# Reading a minibinder interface on an ArsR family regulator

The surface this binder covers is almost entirely helical. The target, a DNA-binding transcriptional regulator of the ArsR family from Chloroflexota, presents cysteines, leucines, phenylalanines and a methionine there, alongside polar and charged residues. The 89-residue minibinder meets them with three helices.

Target sequence: MKTEINCVDFCKALSDPTRQKILELLLKEEKTVTDIVAIFNLSQPTISHHLEMLNRYGLLTSRKDGKQVFYRTDQAKVTWCCGKLMAKFEE

Starting binder: SVTFDDPKDRKTAKKVRKAFMKVMRKKHKEYKKFKRKSGDIGAVLLFLQILVLKAFNEVHNGFPPSEREVAVEVIADVLDEALEEANNQ

A model of the two together, with the target as the first chain:
Amino acid sequence: MKTEINCVDFCKALSDPTRQKILELLLKEEKTVTDIVAIFNLSQPTISHHLEMLNRYGLLTSRKDGKQVFYRTDQAKVTWCCGKLMAKFEE
Amino acid sequence: SVTFDDPKDRKTAKKVRKAFMKVMRKKHKEYKKFKRKSGDIGAVLLFLQILVLKAFNEVHNGFPPSEREVAVEVIADVLDEALEEANNQ
């Protein structure tokens, strides 16, 4: 069974510059909402909205550790799209 | 496949596709150099992901906001093409 994400949905999730940076950040390391707020110097409701959008498109995973939720970009889904795209340019 | 009725959108789509293909060829060269020199498969996969995200960001953000919806659709069409090519192998 393939790891599925619609390529149009993937690109729509990236159609906001802030969401682009959040997705890239969360590829490298999981973070809480508070961590992301501190990095972008944006309001928590704004960051939460962007995380909800990424999560709706299926691009995030999360884990609960006590009262905290840690978000990470779903590397398998991103790799599936990105790997196929990179292969298009093979000689 | 994606099509546009408005001639302005068709012109924008051609510019986006040309720009994206050019940026992706550059990122592919960077990827191949890194892959050849690295023995860490996890680092190679992460670098691949970052390069593609940066290619999207460079192209999408380089167009005025009024053209970005077309840009998204064109880039998505390129991704769909890549997926179809992989399935035919």
């Amino acid at each position: 069974m393939k790891t599925e994400i619609n390529c149009v949905d993937f690109c729509k999730a990236l159609s906001d510059p802030t969401r682009q940076k959040i997705l890239e950040l969360l590829l490298k390391e999981e973070k809480t909402v508070t961590d992301i707020v501190a990095i972008f110097n944006l309001s928590q409701p704004t960051i939460s909205h962007h995380l909800e959008m990424l999560n709706r498109y299926g691009l995030l995973t999360s884990r609960k550790d006590g009262k905290q939720v840690f978000y990470r970009t779903d590397q398998a889904k991103v790799t599936w799209c990105c790997g196929k795209l990179m292969a298009k340019f093979e000689e | 496949s994606v099509t546009f009725d408005d001639p302005k959108d068709r012109k924008t789509a051609k510019k986006v596709r040309k720009a994206f293909m050019k940026v992706m060829r550059k990122k592919h060269k960077e990827y191949k150099k890194f892959k050849r020199k690295s023995g860490d498969i996890g680092a190679v996969l992460l670098f691949l992901q970052i390069l593609v995200l940066k290619a999207f960001n460079e192209v999408h953000n380089g167009f005025p906001p009024s053209e970005r919806e077309v840009a998204v659709e064109v880039i998505a069409d390129v991704l769909d093409e890549a997926l179809e090519e992989a399935n035919n192998q």

All structures and binding outcomes here are computed; none was measured. Each round makes one or two substitutions in the running best, initially the starting binder, and they carry forward only if predicted binding improves.

## Round 1: Ala76Asp and Leu83Phe

Bottom line on Ala76Asp with Leu83Phe: poorer predicted binding. On binder helix 3, Asp76 still lies against target Val8 and Cys11, plausibly an uncomfortable setting for a charge. Phe83 keeps leucine's contact with target Trp80 but loses Cys7 and Lys84. Either substitution could be responsible.

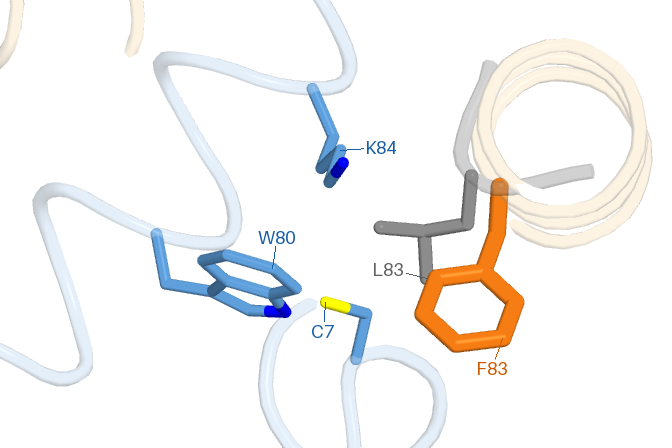
Leu83Phe beside target Cys7, Trp80 and Lys84, with the old side chain gray, the new one orange and target residues blue. Here and below, any dashes link polar atoms that lie close in one sampled model; the text follows the consensus of the predictions, so the two can differ.

## Round 2: Met24Arg and Val78Leu

So, this variant versus the running best: it is predicted to bind far more weakly. Met24, on binder helix 1, rests against target Leu85, Met86 and Phe89, while Val78 on helix 3 meets target Lys88. The variant cannot be placed reliably, so its contacts are unknown, but arginine's charge probably suits that oily patch poorly.

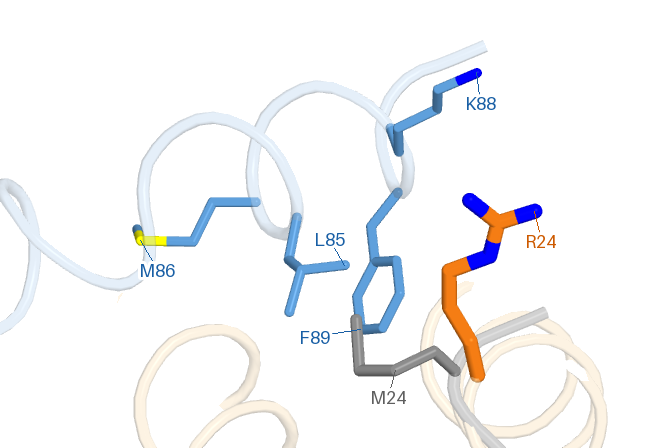
Met24Arg with target Leu85, Met86, Lys88 and Phe89.

## Round 3: Arg25Ile and Val78Gln

The Arg25Ile/Val78Gln variant is one to drop, with much worse modelled binding. Ile25 on helix 1 preserves the contact with target Phe89, but Gln78 only grazes target Leu85 and Lys88. Binder Glu85 loses its salt bridge to that lysine, and binder His28 its hydrogen bond to target Glu90. These indirect losses may contribute.

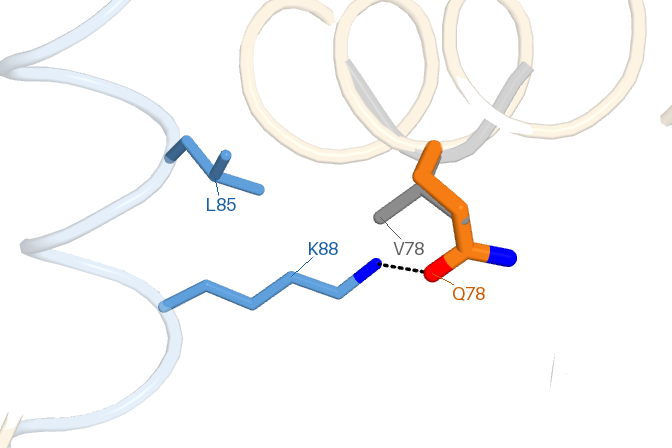
Val78Gln with target Leu85 and Lys88.

## Round 4: Val52Phe and Glu81Trp

Bottom line on Val52Phe with Glu81Trp: predicted binding is essentially unaffected. On helix 2, Phe52 retains target Cys82 and exchanges Leu85 for Phe10. On helix 3, Trp81 leans against target Lys88 where glutamate forms a salt bridge. Gains and losses may cancel, or both changes may be neutral.

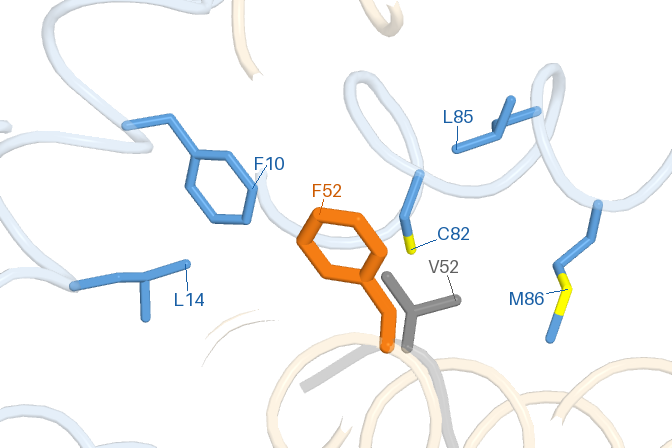
Val52Phe with target Phe10, Leu14, Cys82, Leu85 and Met86.

## Round 5: Met21Ile

So, the Met21Ile variant versus the running best: they are expected to bind about equally. Both side chains reach from helix 1 to target Phe89, suggesting that its ring accepts either a flexible or a branched hydrophobic partner.

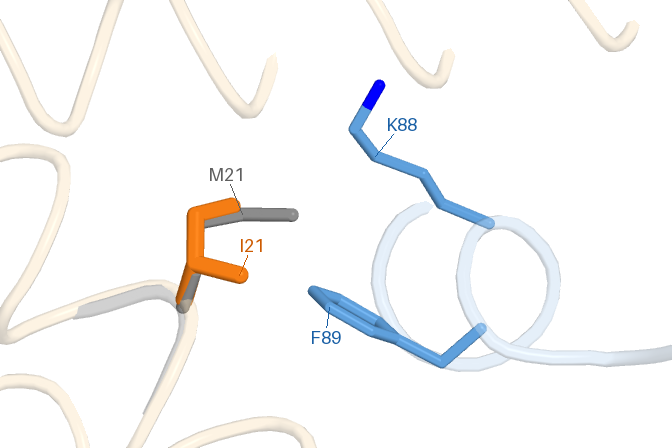
Met21Ile with target Lys88 and Phe89.

## Round 6: Val52Ile and Asp80Met

The Val52Ile/Asp80Met variant is set aside, as computed binding is worse. Ile52 adds target Met86 to valine's partners, Cys82 and Leu85. On helix 3, Asp80 skims target Cys7 and Val8, whereas Met80 finds no lasting partner. Binder Asn61 also loses its hydrogen bond to target Gln20. An added contact does not guarantee a better design.

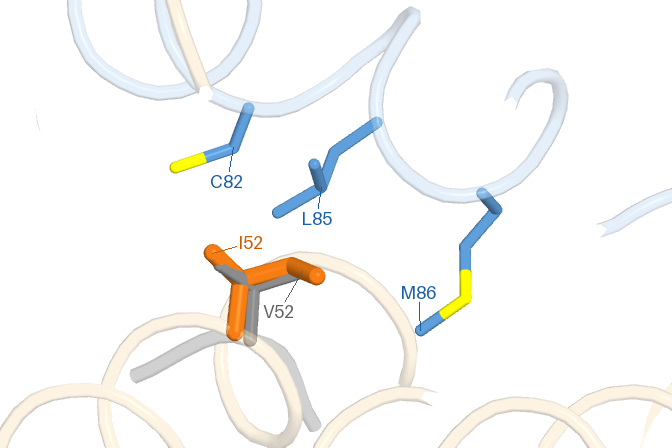
Val52Ile with target Cys82, Leu85 and Met86.

## Round 7: Tyr31Leu and Phe56His

Bottom line on Tyr31Leu with Phe56His: far poorer predicted binding. Tyr31 on helix 1 normally covers target Met86, and Phe56 on helix 2 covers target Cys11 and Leu14. No dependable arrangement emerges for the variant. Smaller side chains, one of them a polar histidine, may cover these hydrophobic spots inadequately.

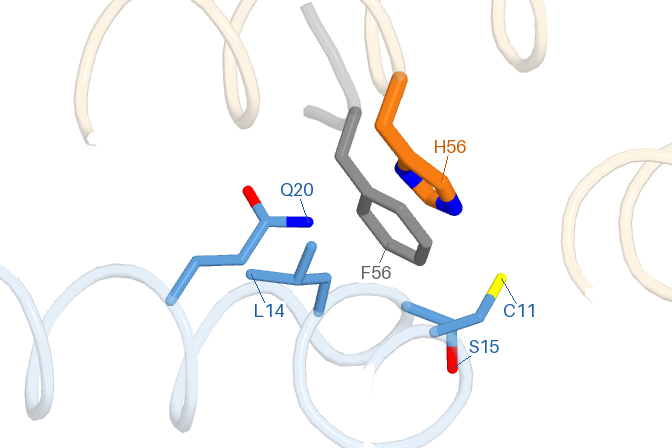
Phe56His with target Cys11, Leu14, Ser15 and Gln20.

## Round 8: Leu51Trp and Ile75Arg

So, this variant versus the running best: modelled binding is much weaker. Trp51 on helix 2 loses leucine's faint contact with target Met86. Arg75 on helix 3 brushes target Cys11, as isoleucine does, and also Ser15. Elsewhere, binder Phe20 and Met24 lose target Leu85 and Met86, respectively. Bulky replacements may disturb how the binder's helices fit together.

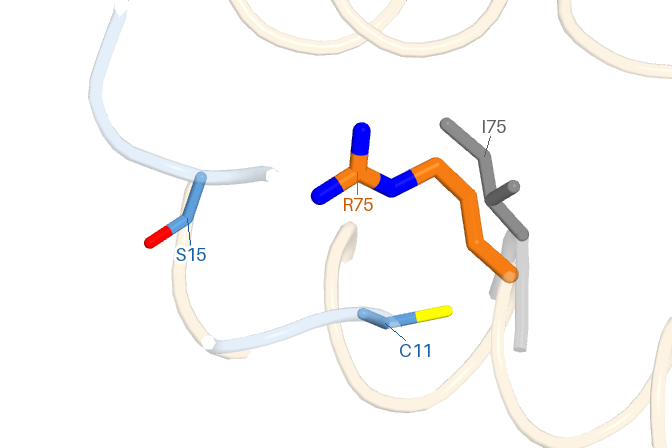
Ile75Arg with target Cys11 and Ser15.

## Round 9: Lys54Asn and Leu79His

The Lys54Asn/Leu79His variant brings no real gain or loss in predicted binding. Asn54 on helix 2 gives up the salt bridge to target Glu24. His79 on helix 3 keeps target Cys7, Phe10 and Leu85 and adds Cys81, so its ring may offset the missing charge pair.

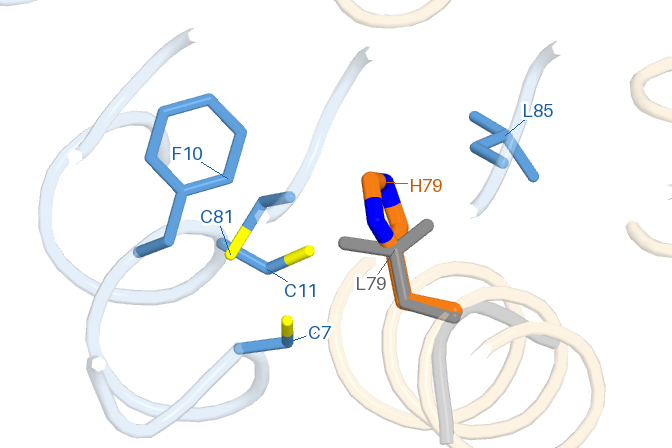
Leu79His with target Cys7, Phe10, Cys11, Cys81 and Leu85.

## Round 10: Asn61Ser and Ala86Gln

Bottom line on Asn61Ser with Ala86Gln: computed binding is about unchanged. The shorter Ser61 on helix 2 loses the hydrogen bond to target Gln20, which gains one with the backbone at binder Leu53, perhaps compensating. Gln86 on helix 3 touches target Lys84 just as alanine does.

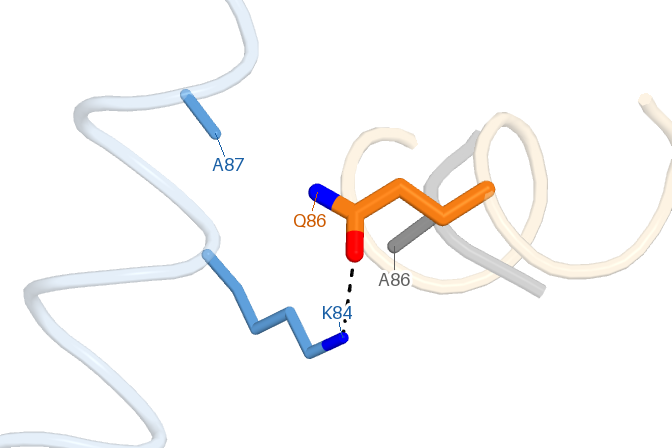
Ala86Gln with target Lys84 and Ala87.

## Round 11: Leu46Met and Phe56Trp

So, this variant versus the running best: it is expected to bind more weakly. Met46 on helix 2 retains target Leu27. Trp56 spreads beyond target Cys11 and Leu14 to polar Ser15 and Gln20, while binder Lys54 loses its salt bridge to target Glu24. The larger ring may crowd the site, although its effect is not isolated.

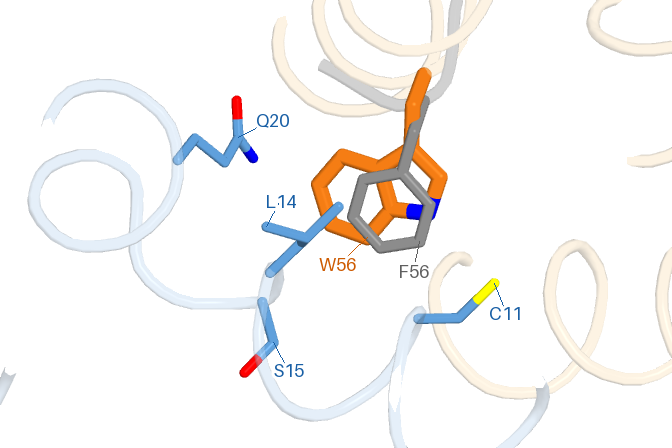
Phe56Trp with target Cys11, Leu14, Ser15 and Gln20.

## Round 12: Leu83Met

The Leu83Met variant neither gains nor loses appreciably in modelled binding. Methionine meets the same target residues as leucine, Cys7, Trp80 and Lys84, consistent with an exchange between hydrophobic side chains of similar size.

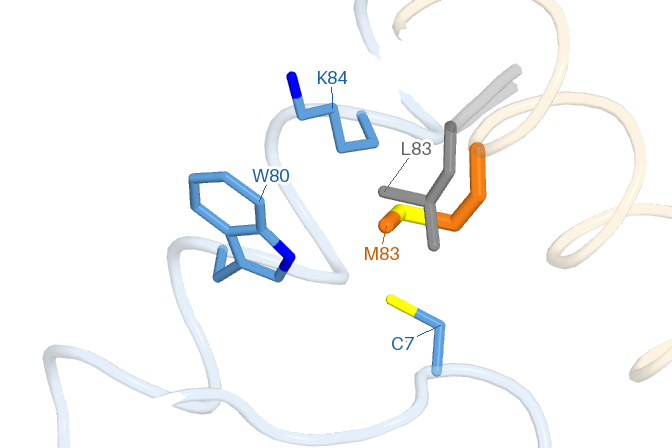
Leu83Met with target Cys7, Trp80 and Lys84.

## Round 13: Lys54Arg and His60Tyr

Bottom line on Lys54Arg with His60Tyr: predicted binding stays about level. Arg54 conserves the positive charge and the salt bridge to target Glu24. Further along helix 2, Tyr60 remains against target Ser15, but both it and binder Asn61 now lack hydrogen bonds to target Gln20. New packing elsewhere, including binder Leu46 against target Lys28, may compensate.

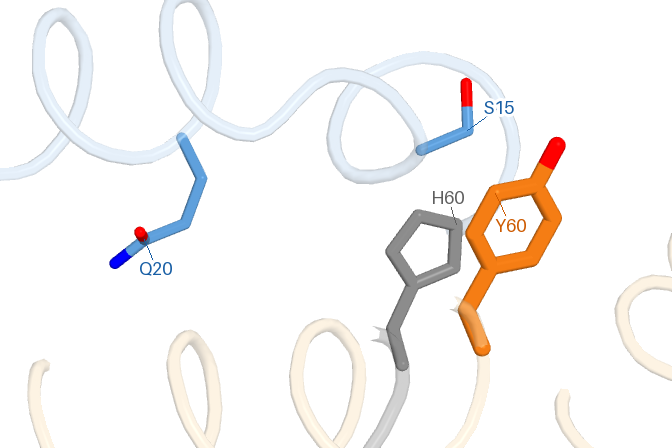
His60Tyr with target Ser15 and Gln20.

## Round 14: Met21Phe and Asn57Tyr

So, this variant versus the running best: computed binding is much the same. Phe21 keeps target Phe89 and adds Lys88, while Tyr57 on helix 2 keeps target Gln20 and adds Pro17. However, binder Leu53 and Leu79 lose target Glu24 and Phe10, respectively. The rings seem merely to redistribute the packing.

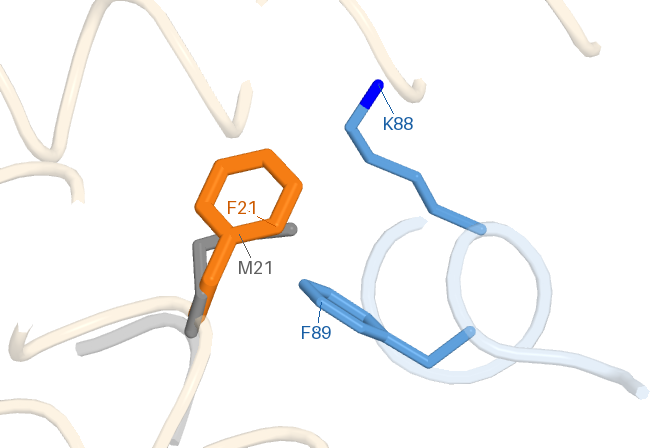
Met21Phe with target Lys88 and Phe89.

## Round 15: Met24Phe and Val72Gly

The Met24Phe/Val72Gly variant is dropped for worse predicted binding. Phe24 holds target Met86 and Phe89 but loses Leu85. On helix 3, Val72 covers target Cys11, Lys12 and Ser15, whereas Gly72 scarcely reaches that serine. Glycine also tends to destabilize helices, so both lost packing and added flexibility could matter.

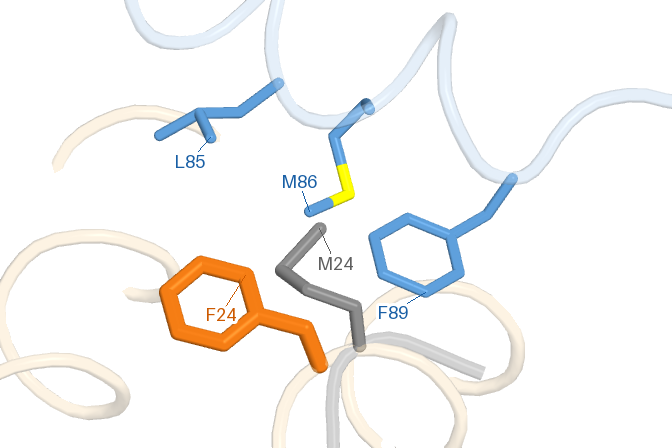
Met24Phe with target Leu85, Met86 and Phe89.

## Round 16: Leu79Phe

Bottom line on Leu79Phe: improved predicted binding. Phe79 keeps target Cys7, Phe10 and Leu85 and adds Cys11 and Cys81, while binder Ile50 gains target Lys28. Here a single substitution earns the credit. Its broad, nonpolar ring probably fills the space between target helices better than leucine or the more polar histidine. Phe79 joins the running best.

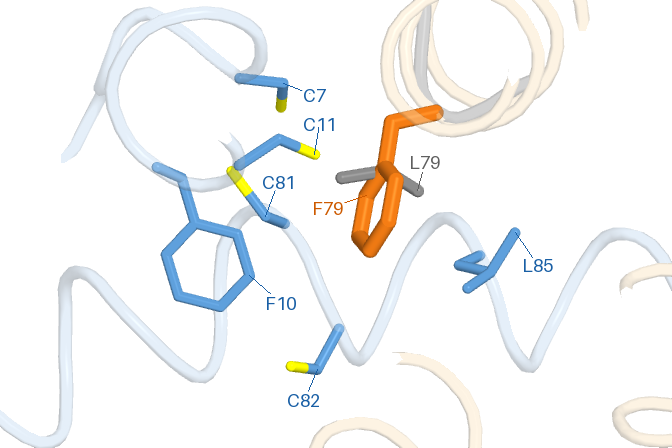
Leu79Phe with target Cys7, Phe10, Cys11, Cys81, Cys82 and Leu85.

## Round 17: Phe79Met and Ala82Val

So, this variant versus the updated running best: it is modelled to bind more weakly. Met79 loses target Phe10, while nearby Val82 adds target Lys84 to alanine's partners, Leu85 and Lys88. Losing contact between two aromatic rings is a plausible cost, though valine's branched shape may also strain helix 3. Phe79 and Ala82 stay.

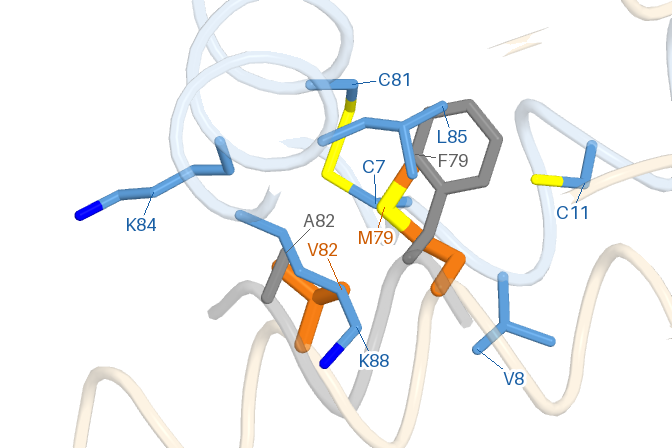
Phe79Met and Ala82Val with target Cys7, Val8, Cys11, Cys81, Lys84, Leu85 and Lys88.

## Round 18: Leu48Met and Leu83Glu

The Leu48Met/Leu83Glu variant is a keeper, predicted to bind better. Met48 on helix 2 meets target Cys82, Gly83 and Met86, as leucine does. Glu83 releases target Cys7 and Trp80 and keeps only Lys84. The contacts alone do not explain the gain: methionine may fit more comfortably, or glutamate may benefit from the lysine's positive charge. Both carry forward.

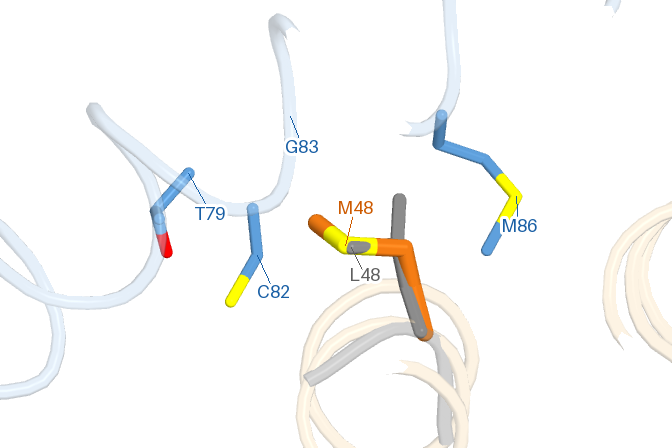
Leu48Met with target Thr79, Cys82, Gly83 and Met86.

## Round 19: Gln49Asp and Asn57Met

Bottom line on Gln49Asp with Asn57Met: improved computed binding. On helix 2, the shorter Asp49 loses target Leu27 but keeps hydrogen bonds to Gln75 and Thr79 and now nestles against that threonine. Met57 extends from target Gln20 to Glu24. A charged acceptor may strengthen the hydrogen bonds, or methionine may add useful packing. Both are kept, with their separate contributions unknown.

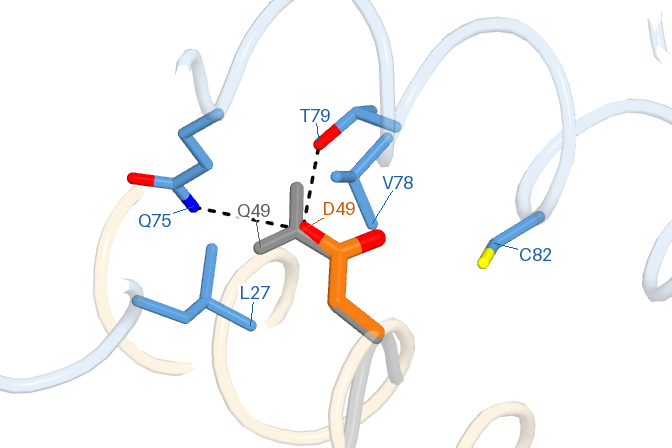
Gln49Asp with target Leu27, Gln75, Val78, Thr79 and Cys82.

## What this target wants from a binder

The best design of the series combines Leu48Met, Gln49Asp, Asn57Met, Leu79Phe and Leu83Glu. It is predicted to bind far better than the start, and its interface is modelled with confidence.

Final binder: SVTFDDPKDRKTAKKVRKAFMKVMRKKHKEYKKFKRKSGDIGAVLLFMDILVLKAFMEVHNGFPPSEREVAVEVIADVFDEAEEEANNQ

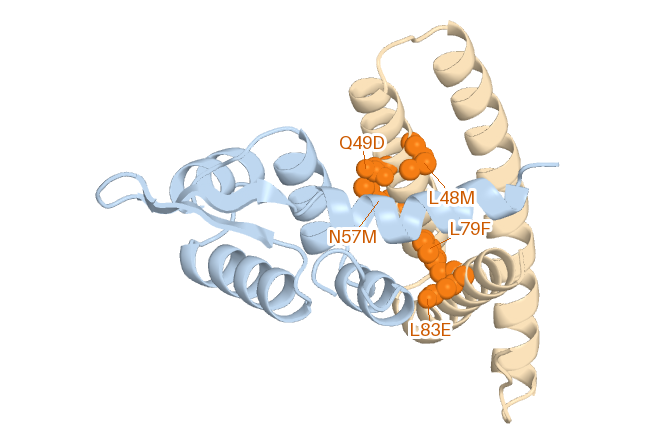
The final complex, with the target pale blue, the binder pale orange and side chains that differ from the start as orange spheres.

The predictions favor a closely fitted hydrophobic center. The clearest preference is phenylalanine at binder position 79, against target Cys7, Phe10, Cys11, Cys81 and Leu85. Binder Phe56 covers target Cys11 and Leu14, with binder Val72 and Ala76 nearby. Binder Met24, Met48 and Val52 together cover target Cys82, Leu85, Met86 and Phe89.

Around that center, the favored design matches polar groups. Binder Asp49 accepts hydrogen bonds from target Gln75 and Thr79. In the final model, salt bridges join binder Glu83 to target Lys84, binder Glu81 and Glu85 to target Lys88, and binder Lys54 to target Glu24. Binder positions 21, 54, 61, 81 and 86 appear more forgiving.

The predictions argue against charge at binder positions 24 and 76, histidine or tryptophan at 56, glycine at 72, and extra bulk at 51, 75 and 78. Each of these warnings comes from paired substitutions, so each remains tentative.